The binder, a nanobody, covers a patch of an unannotated protein from an Actinomycetes bacterium, where an exposed strand and its adjoining loops lie between two helices. Nothing here has been measured: all structures and changes in binding are computed predictions.

Target sequence: MLEKHYAPNCQVELVDSSQQALQRFDEISDQGLTAEIIDFQDDLEMYAKQLYARLRQADERKIHTVLAVMPSKGGLGDAIRDRLIKAAASN

Starting nanobody: QVQLQESGGGLEQAGDSLRLSCAASGLSYSIIGAGWFRQAPGKEREFVAYIRSSGGNAYYTNSVKGRFTISRDNAKNTVYLQMNSLKPEDTAVYYCARSFSNGPIDDEEGYDYWGQGTQVTVSS

The two are predicted to dock like this:
Amino acid sequence: MLEKHYAPNCQVELVDSSQQALQRFDEISDQGLTAEIIDFQDDLEMYAKQLYARLRQADERKIHTVLAVMPSKGGLGDAIRDRLIKAAASN
Amino acid sequence: QVQLQESGGGLEQAGDSLRLSCAASGLSYSIIGAGWFRQAPGKEREFVAYIRSSGGNAYYTNSVKGRFTISRDNAKNTVYLQMNSLKPEDTAVYYCARSFSNGPIDDEEGYDYWGQGTQVTVSS
Repeated sequence: MLEKHYAPNCQVELVDSSQQALQRFDEISDQGLTAEIIDFQDDLEMYAKQLYARLRQADERKIHTVLAVMPSKGGLGDAIRDRLIKAAASN
Repeated sequence: QVQLQESGGGLEQAGDSLRLSCAASGLSYSIIGAGWFRQAPGKEREFVAYIRSSGGNAYYTNSVKGRFTISRDNAKNTVYLQMNSLKPEDTAVYYCARSFSNGPIDDEEGYDYWGQGTQVTVSS
């Protein structure tokens, strides 16, 4: 229910690695803007369960940018990638 | 899996110094920042200090400013809390935590991994 109707107000930026997430986080922080990282690529079940809750929480905290690390393709990773792409496109 | 392990707690007298360490292990992604929280008997856990992974920016709760210093050693993947001029009010279990957010740094919900805690006891 919630995941089908949730469109975050914060900007969702997709990155390919934890290192890219950290670099972007530092750049955004240096601009005086707020950011959060979602990185569960080691535990795809956790990623799938937590993704929308983390986005909703970031909106409640009025975070400017959420940096989400893209999991590898294949299996559950494909579903998570699809959700991330849709979340990023909504803003 | 990410694990955080605190060490260095103990019994001290007022005015003494103590250094806590927080070693991170099992990491498959970078730490963007770290915080120390503490919980005194009968109280809620409270923010103590925060350090960002880059730039060395550090933030402290008012009651520890000038006495405590947070620092990090990226090569060892370790964060430290140097506690000088200890007071009985500093008695607490100290927890380190990994930050995923630069929003409110004193909000526990901005931290995704926590250590088990290390006891610091300061007698007068």

Numbering runs sequentially along each chain, not by an antibody scheme, and swaps always refer to the binder. At the start, CDR3 residues Phe100 and Asn102 make backbone hydrogen bonds to the target strand at Ile37 and Ala35. Ile32 in CDR1 rests on target Phe25 and Ile37, while Glu109 in CDR3 pairs with target Arg61. Each step modifies the parent sequence, meaning the best design so far.

The first step, Ser54 to Arg with Asn102 to Glu, is predicted to be very unfavorable for binding. Ser54 in CDR2 hydrogen-bonds to target Asp26, and Asn102 to target Ser29 and the backbone of Leu33 and Ala35. The variant finds no reliable pose, perhaps because glutamate cannot donate hydrogen bonds as an amide does.

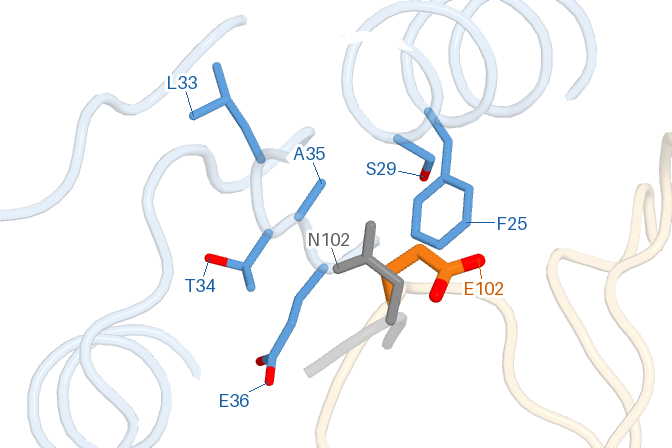
Asn102 to Glu, overlaid on the earlier pose near target Phe25, Ser29 and Ala35, with the old side chain gray, the new one orange and target residues blue. The close-ups each come from a single predicted structure, whose polar contacts are dashed; only those that persist from model to model count as bonds in the text.

With Ser28 to Ile and Phe100 to Trp, the modelled interaction is greatly weakened. Ser28 in CDR1 only grazes target Ser18 and Asp42, whereas Phe100 lies against target Glu36 and Arg54. Both replacements add bulk, but with the variant's placement uncertain, neither can be singled out.

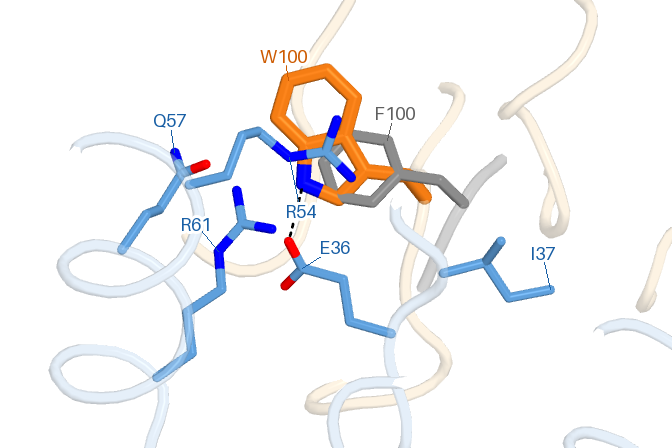
Phe100 to Trp among target Glu36, Ile37 and Arg54.

After Ser28 to Trp and Phe100 to Lys, predicted affinity stands far below that of the parent sequence. No credible complex emerges. Lysine gives up the ring and may bring a positive charge close to target Arg54, though the much larger residue at 28 could also contribute.

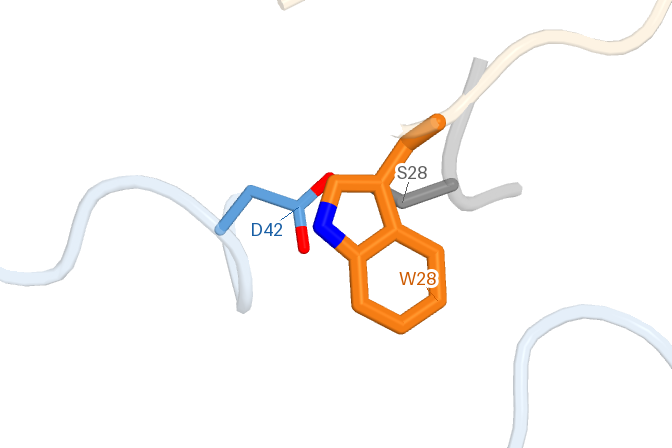
Ser28 to Trp near target Asp42, overlaid on the earlier pose.

Following Tyr29 to Ser and Pro104 to Leu, computed binding improves. Tyr29 in CDR1 merely brushes target Ser18 and Asp39, so little is lost. Leu104 in CDR3 reaches target Arg61, where proline made no lasting contact, and Asn102 gains packing on target Ala35. Arginine's hydrocarbon stem plausibly suits leucine. Both swaps enter the parent sequence.

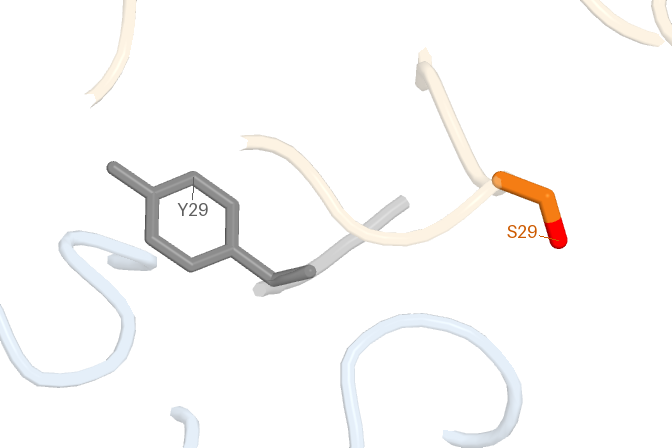
Tyr29 to Ser, with the old binder overlaid on the new pose.

The variant with Ser28 to Thr, Ile31 to Leu and Phe100 to Trp has much lower predicted affinity. In the parent sequence, Ser28 now hydrogen-bonds to target Ser18 and Ile31 skims target Leu22. The swaps look conservative, yet the pose becomes uncertain, leaving the cause unclear.

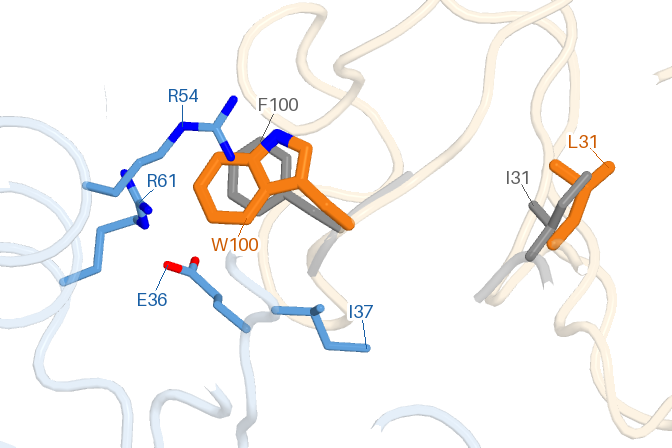
Phe100 to Trp and Ile31 to Leu, with target Glu36, Ile37 and Arg54.

For Ile32 to Val, Phe100 to Trp and Leu104 to Lys, modelled binding improves on the parent sequence. Val32 still meets target Phe25 and Ile37. Trp100 keeps the old ring's contacts and adds a hydrogen bond to target Glu36, while Lys104 lies along target Arg61 and bonds to the Glu60 backbone.

The pose shifts: binder Ser30 settles on target Ile37 and binder Arg52 on target Phe25 and Ser29, while binder Arg98 and Tyr113 release target Asp39 and Phe40. Tryptophan therefore fits in this setting, possibly helped by the smaller valine. All three swaps carry forward.

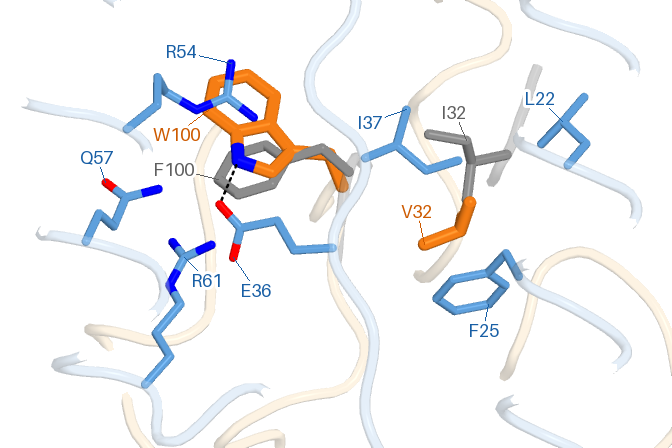
Phe100 to Trp and Ile32 to Val beside target Phe25, Glu36 and Ile37.

Combining Trp100 to Ser, Ser101 to Leu and Asp112 to Gln is expected to be highly unfavorable for binding. These CDR3 swaps remove the ring against target Arg54, a hydroxyl bonded to target Glu36 and the charge paired with target Arg61. Any of these losses could explain why no dependable pose remains.

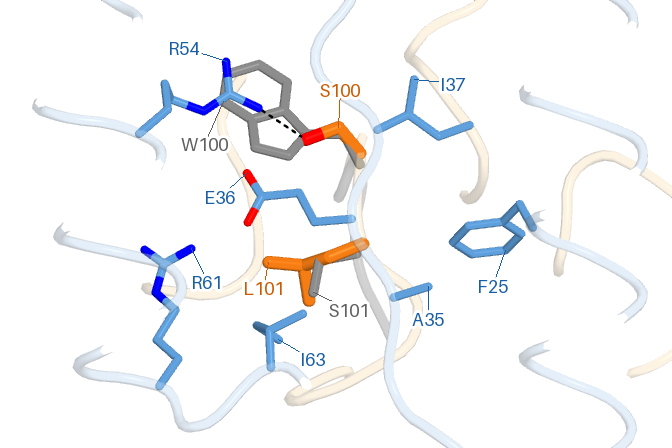
Trp100 to Ser and Ser101 to Leu near target Glu36, Arg54 and Arg61.

With Gly55 to Asn in CDR2 and Asp106 to Glu in CDR3, the predicted interaction is strengthened. Neither position steadily touches the target before or after, and binder Arg52 loses its packing on target Ser29, so the contacts do not explain the gain. Both swaps join the parent sequence.

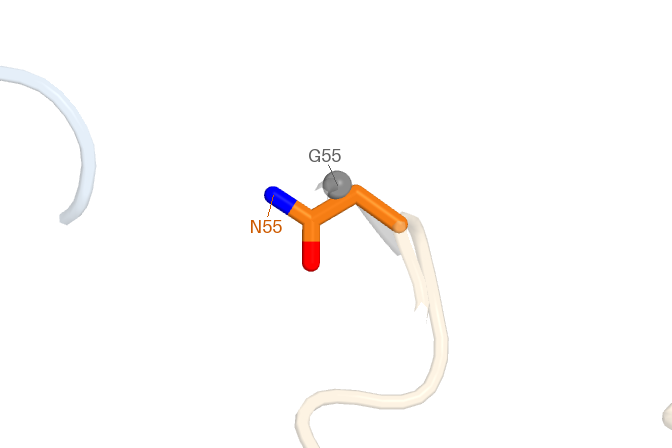
Gly55 to Asn, with no target residue close enough to draw.

After Ser29 to Leu and Asp107 to Ser, computed affinity stands far beneath that of the parent sequence. Binder Ser29 only brushes target Ser18 and Leu22, and Asp107 in CDR3 has no stable partner on the target. Such sparse contacts do not account for the loss of a clear pose.

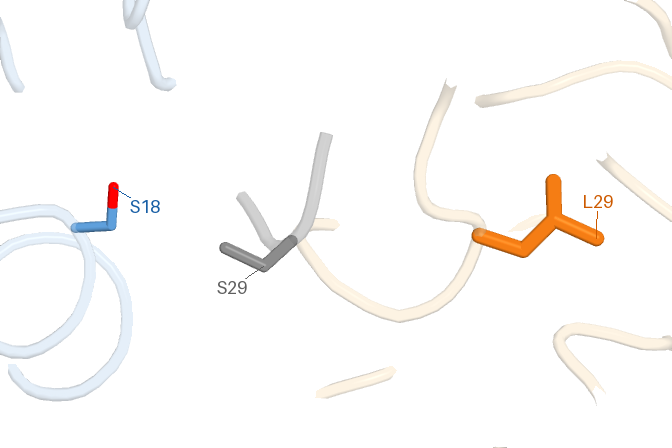
Ser29 to Leu near target Ser18, overlaid on the earlier pose.

Following Ser30 to Leu and Ser101 to Arg, modelled binding deteriorates sharply, with no trustworthy placement. Ser30 in CDR1 rests on target Ile37 and hydrogen-bonds to Asp39, a bond leucine's side chain cannot make. Ser101 sits against target Glu36, where arginine may be too large despite its complementary charge.

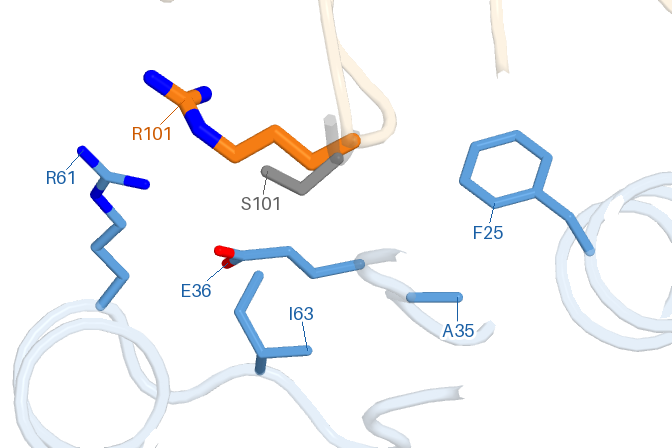
Ser101 to Arg among target Glu36, Arg61 and Ile63.

The variant with Gly33 to Ala, Ala58 to Thr and Lys104 to Leu has lower predicted affinity. Positions 33 in CDR1 and 58 in CDR2 make no steady target contact in either form. Leu104 still packs against target Arg61 but lacks lysine's bond to the Glu60 backbone, a plausible but not isolated cause.

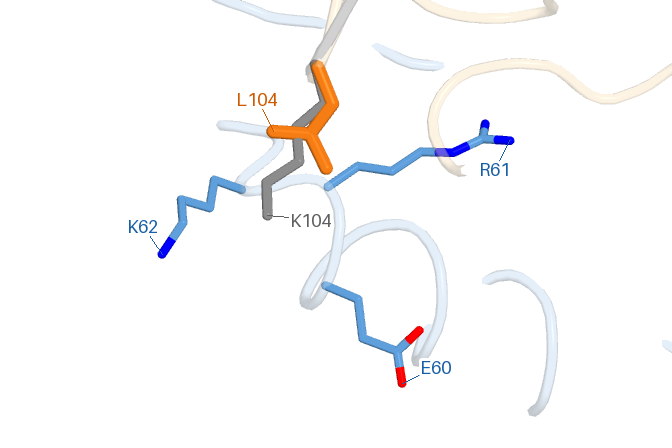
Lys104 to Leu beside target Glu60, Arg61 and Lys62.

For Val32 to Leu and Asp112 to Asn, computed binding falls steeply from the parent sequence, and the pose is unresolved. Val32 contacts target Phe25, where leucine's different branching may fit poorly. Asp112, although near target Glu36, bonds to Gln57 and forms a salt bridge with Arg61 that neutral asparagine cannot retain.

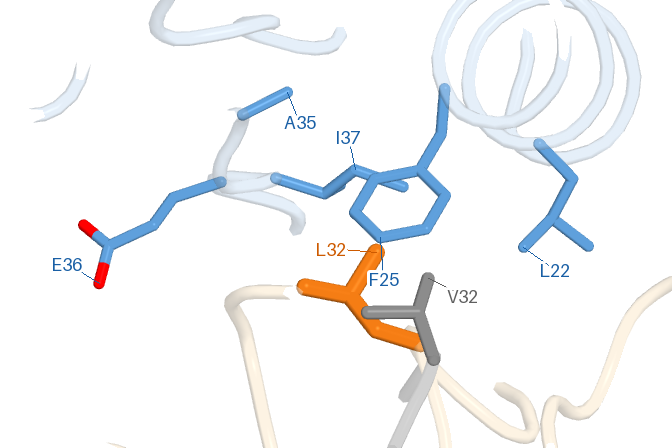
Val32 to Leu near target Leu22, Phe25 and Ile37.

Pairing Ser101 to Arg with Tyr111 to Trp is predicted to be strongly unfavorable for binding. Arg101 keeps the packing on target Glu36 but also presses against the like-charged Arg61, and Trp111 in CDR3 loses tyrosine's faint contact there. Binder Lys104 and Asp112 lose their bonds to target Glu60 and Gln57, suggesting a disturbed loop.

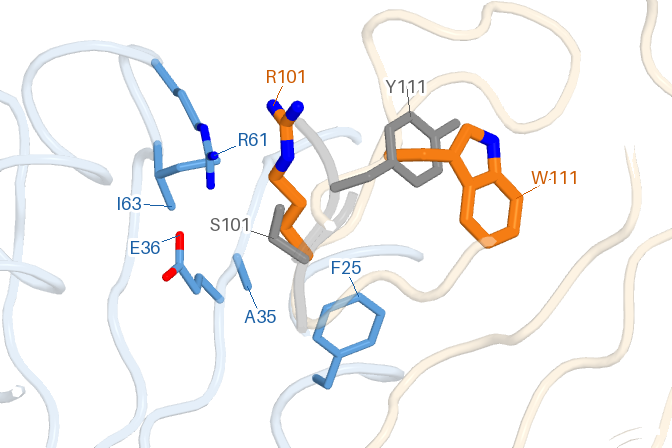
Ser101 to Arg and Tyr111 to Trp, with target Glu36, Arg61 and Ile63.

With Ser101 to Ala and Tyr111 to Phe, the modelled interaction is severely weakened. Each swap merely deletes a hydroxyl, one beside target Glu36 and the other on a residue grazing target Arg61, yet no convincing pose survives. The hydroxyls might support the loop's shape, but the contacts leave this open.

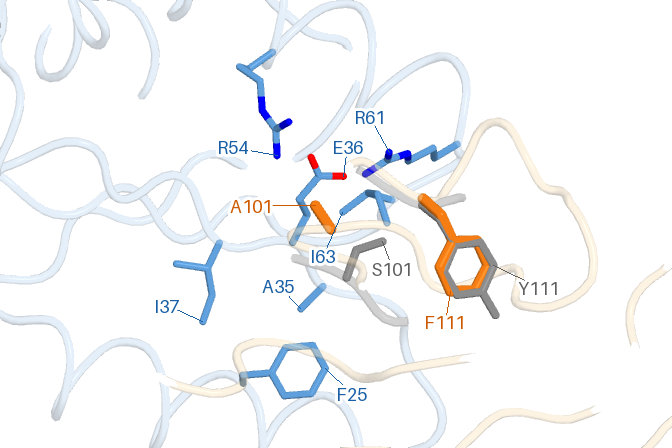
Ser101 to Ala and Tyr111 to Phe, overlaid on the earlier pose near target Glu36 and Arg61.

After Lys104 to Arg, Gly110 to Ser and Tyr111 to Phe, expected affinity stands far below that of the parent sequence. Arg104 stays on target Arg61 but misses the Glu60 backbone; Ser110 only skims Arg61, as glycine did, and Phe111 loses touch. Binder Trp100 gains packing on target Ile38 and Phe40, apparently too little to offset lost hydrogen bonds to target Ser29, Gln57 and Arg61.

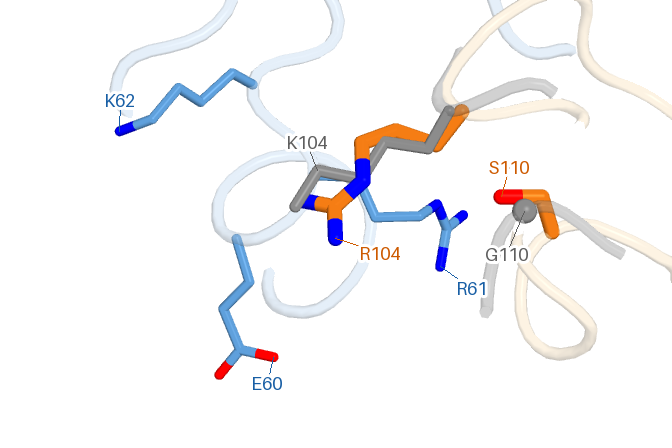
Lys104 to Arg and Gly110 to Ser beside target Glu60 and Arg61.

Following Ser101 to Asp, Gly103 to Ala and Tyr111 to Phe, predicted binding deteriorates greatly. Asp101 gains a salt bridge to target Arg61 but sits against the negative Glu36, and binder Lys104 loses its bond to target Glu60. Positions 103 and 111 remain marginal contacts. Flanked by opposite charges, position 101 seems ill suited to carrying either.

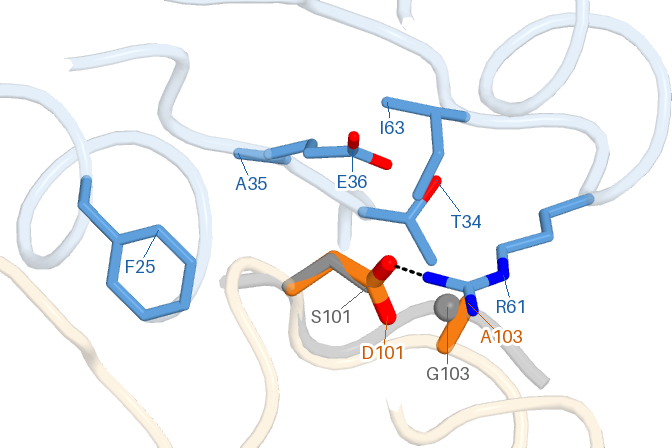
Ser101 to Asp and Gly103 to Ala among target Thr34, Glu36 and Arg61.

The variant with Ser29 to Arg, Val32 to Leu and Glu109 to Arg has far lower computed affinity and no settled pose. It enlarges a peripheral residue near target Ser18 and again alters the contact with target Phe25. Glu109 has a backbone-mediated hydrogen bond with target Arg61, so reversing its charge may introduce repulsion.

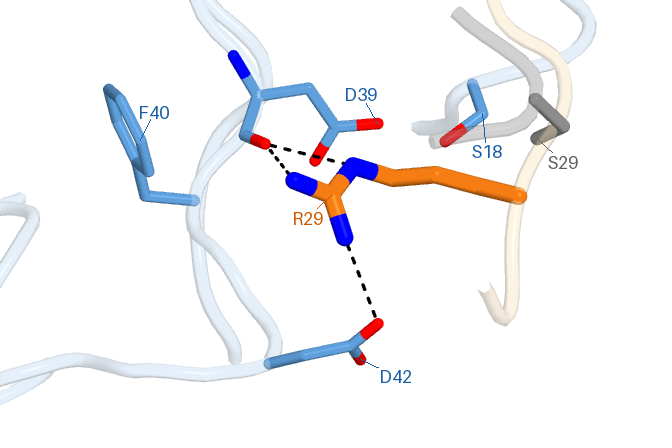
Ser29 to Arg near target Ser18, Asp39 and Asp42.

For Gly103 to Tyr, Gly110 to Asn and Asp112 to Arg, modelled binding drops far below the parent sequence. Where the glycines made only glancing contact, Tyr103 packs on target Arg61 and Ile63, and Asn110 bonds to Arg61. However, Arg112 trades aspartate's links to target Gln57 and Arg61 for a like-charged neighbor, Arg54, and binder Lys104 and Glu109 lose their hold. These losses probably outweigh the gains.

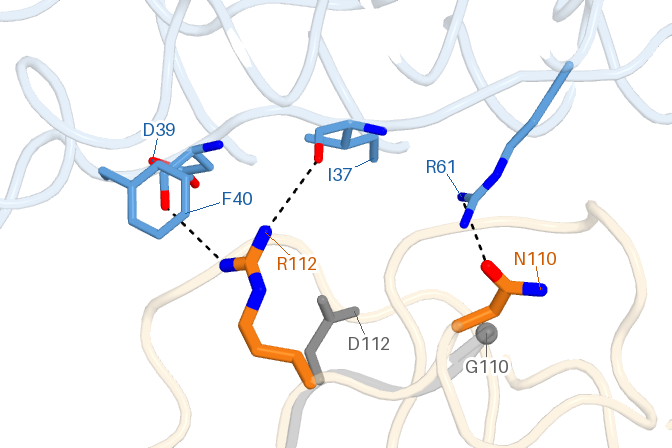
Asp112 to Arg and Gly110 to Asn near target Asp39, Phe40 and Arg61, with the old binder overlaid on the new pose.

The best design carries Ser29, Val32, Asn55, Trp100, Lys104 and Glu106. Its interface is confidently modelled, and it is predicted to bind far better than the starting nanobody.

Final sequence: QVQLQESGGGLEQAGDSLRLSCAASGLSSSIVGAGWFRQAPGKEREFVAYIRSSNGNAYYTNSVKGRFTISRDNAKNTVYLQMNSLKPEDTAVYYCARSWSNGKIEDEEGYDYWGQGTQVTVSS

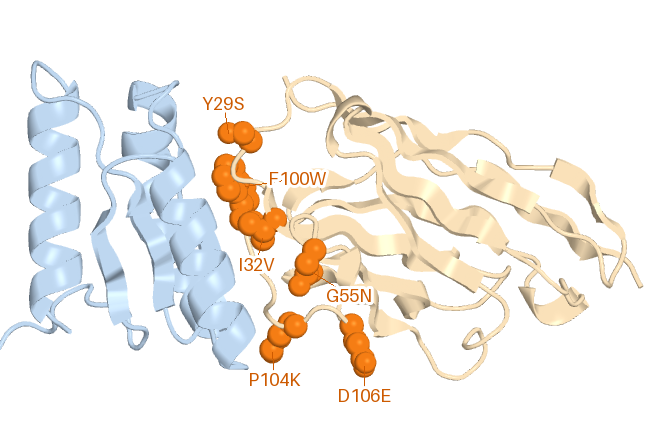
The final complex, with the target pale blue, the binder pale orange and side chains that differ from the start as orange spheres.

For this target, the predictions favor an aromatic residue at binder position 100 and Asn102, both bonded to the strand's backbone, with a small, neutral serine between them. Against target Phe25 they favor valine or isoleucine at 32. Binder Ser30 supplies a hydroxyl for target Asp39, while binder Arg52 pairs with target Asp26 and Asp30, supported by Ser54. Around target Arg61, they favor Lys104 reaching the Glu60 backbone and acidic residues at 109 and 112.

Since every swap is tested in company, the cautions are inferences. The predictions argue against charge at 101, leucine at 32, bulk at 28 or 29, removing the charge at 112 or the hydroxyl at 111, and gaining new contacts at the expense of the hydrogen bonds around target Gln57, Glu60 and Arg61.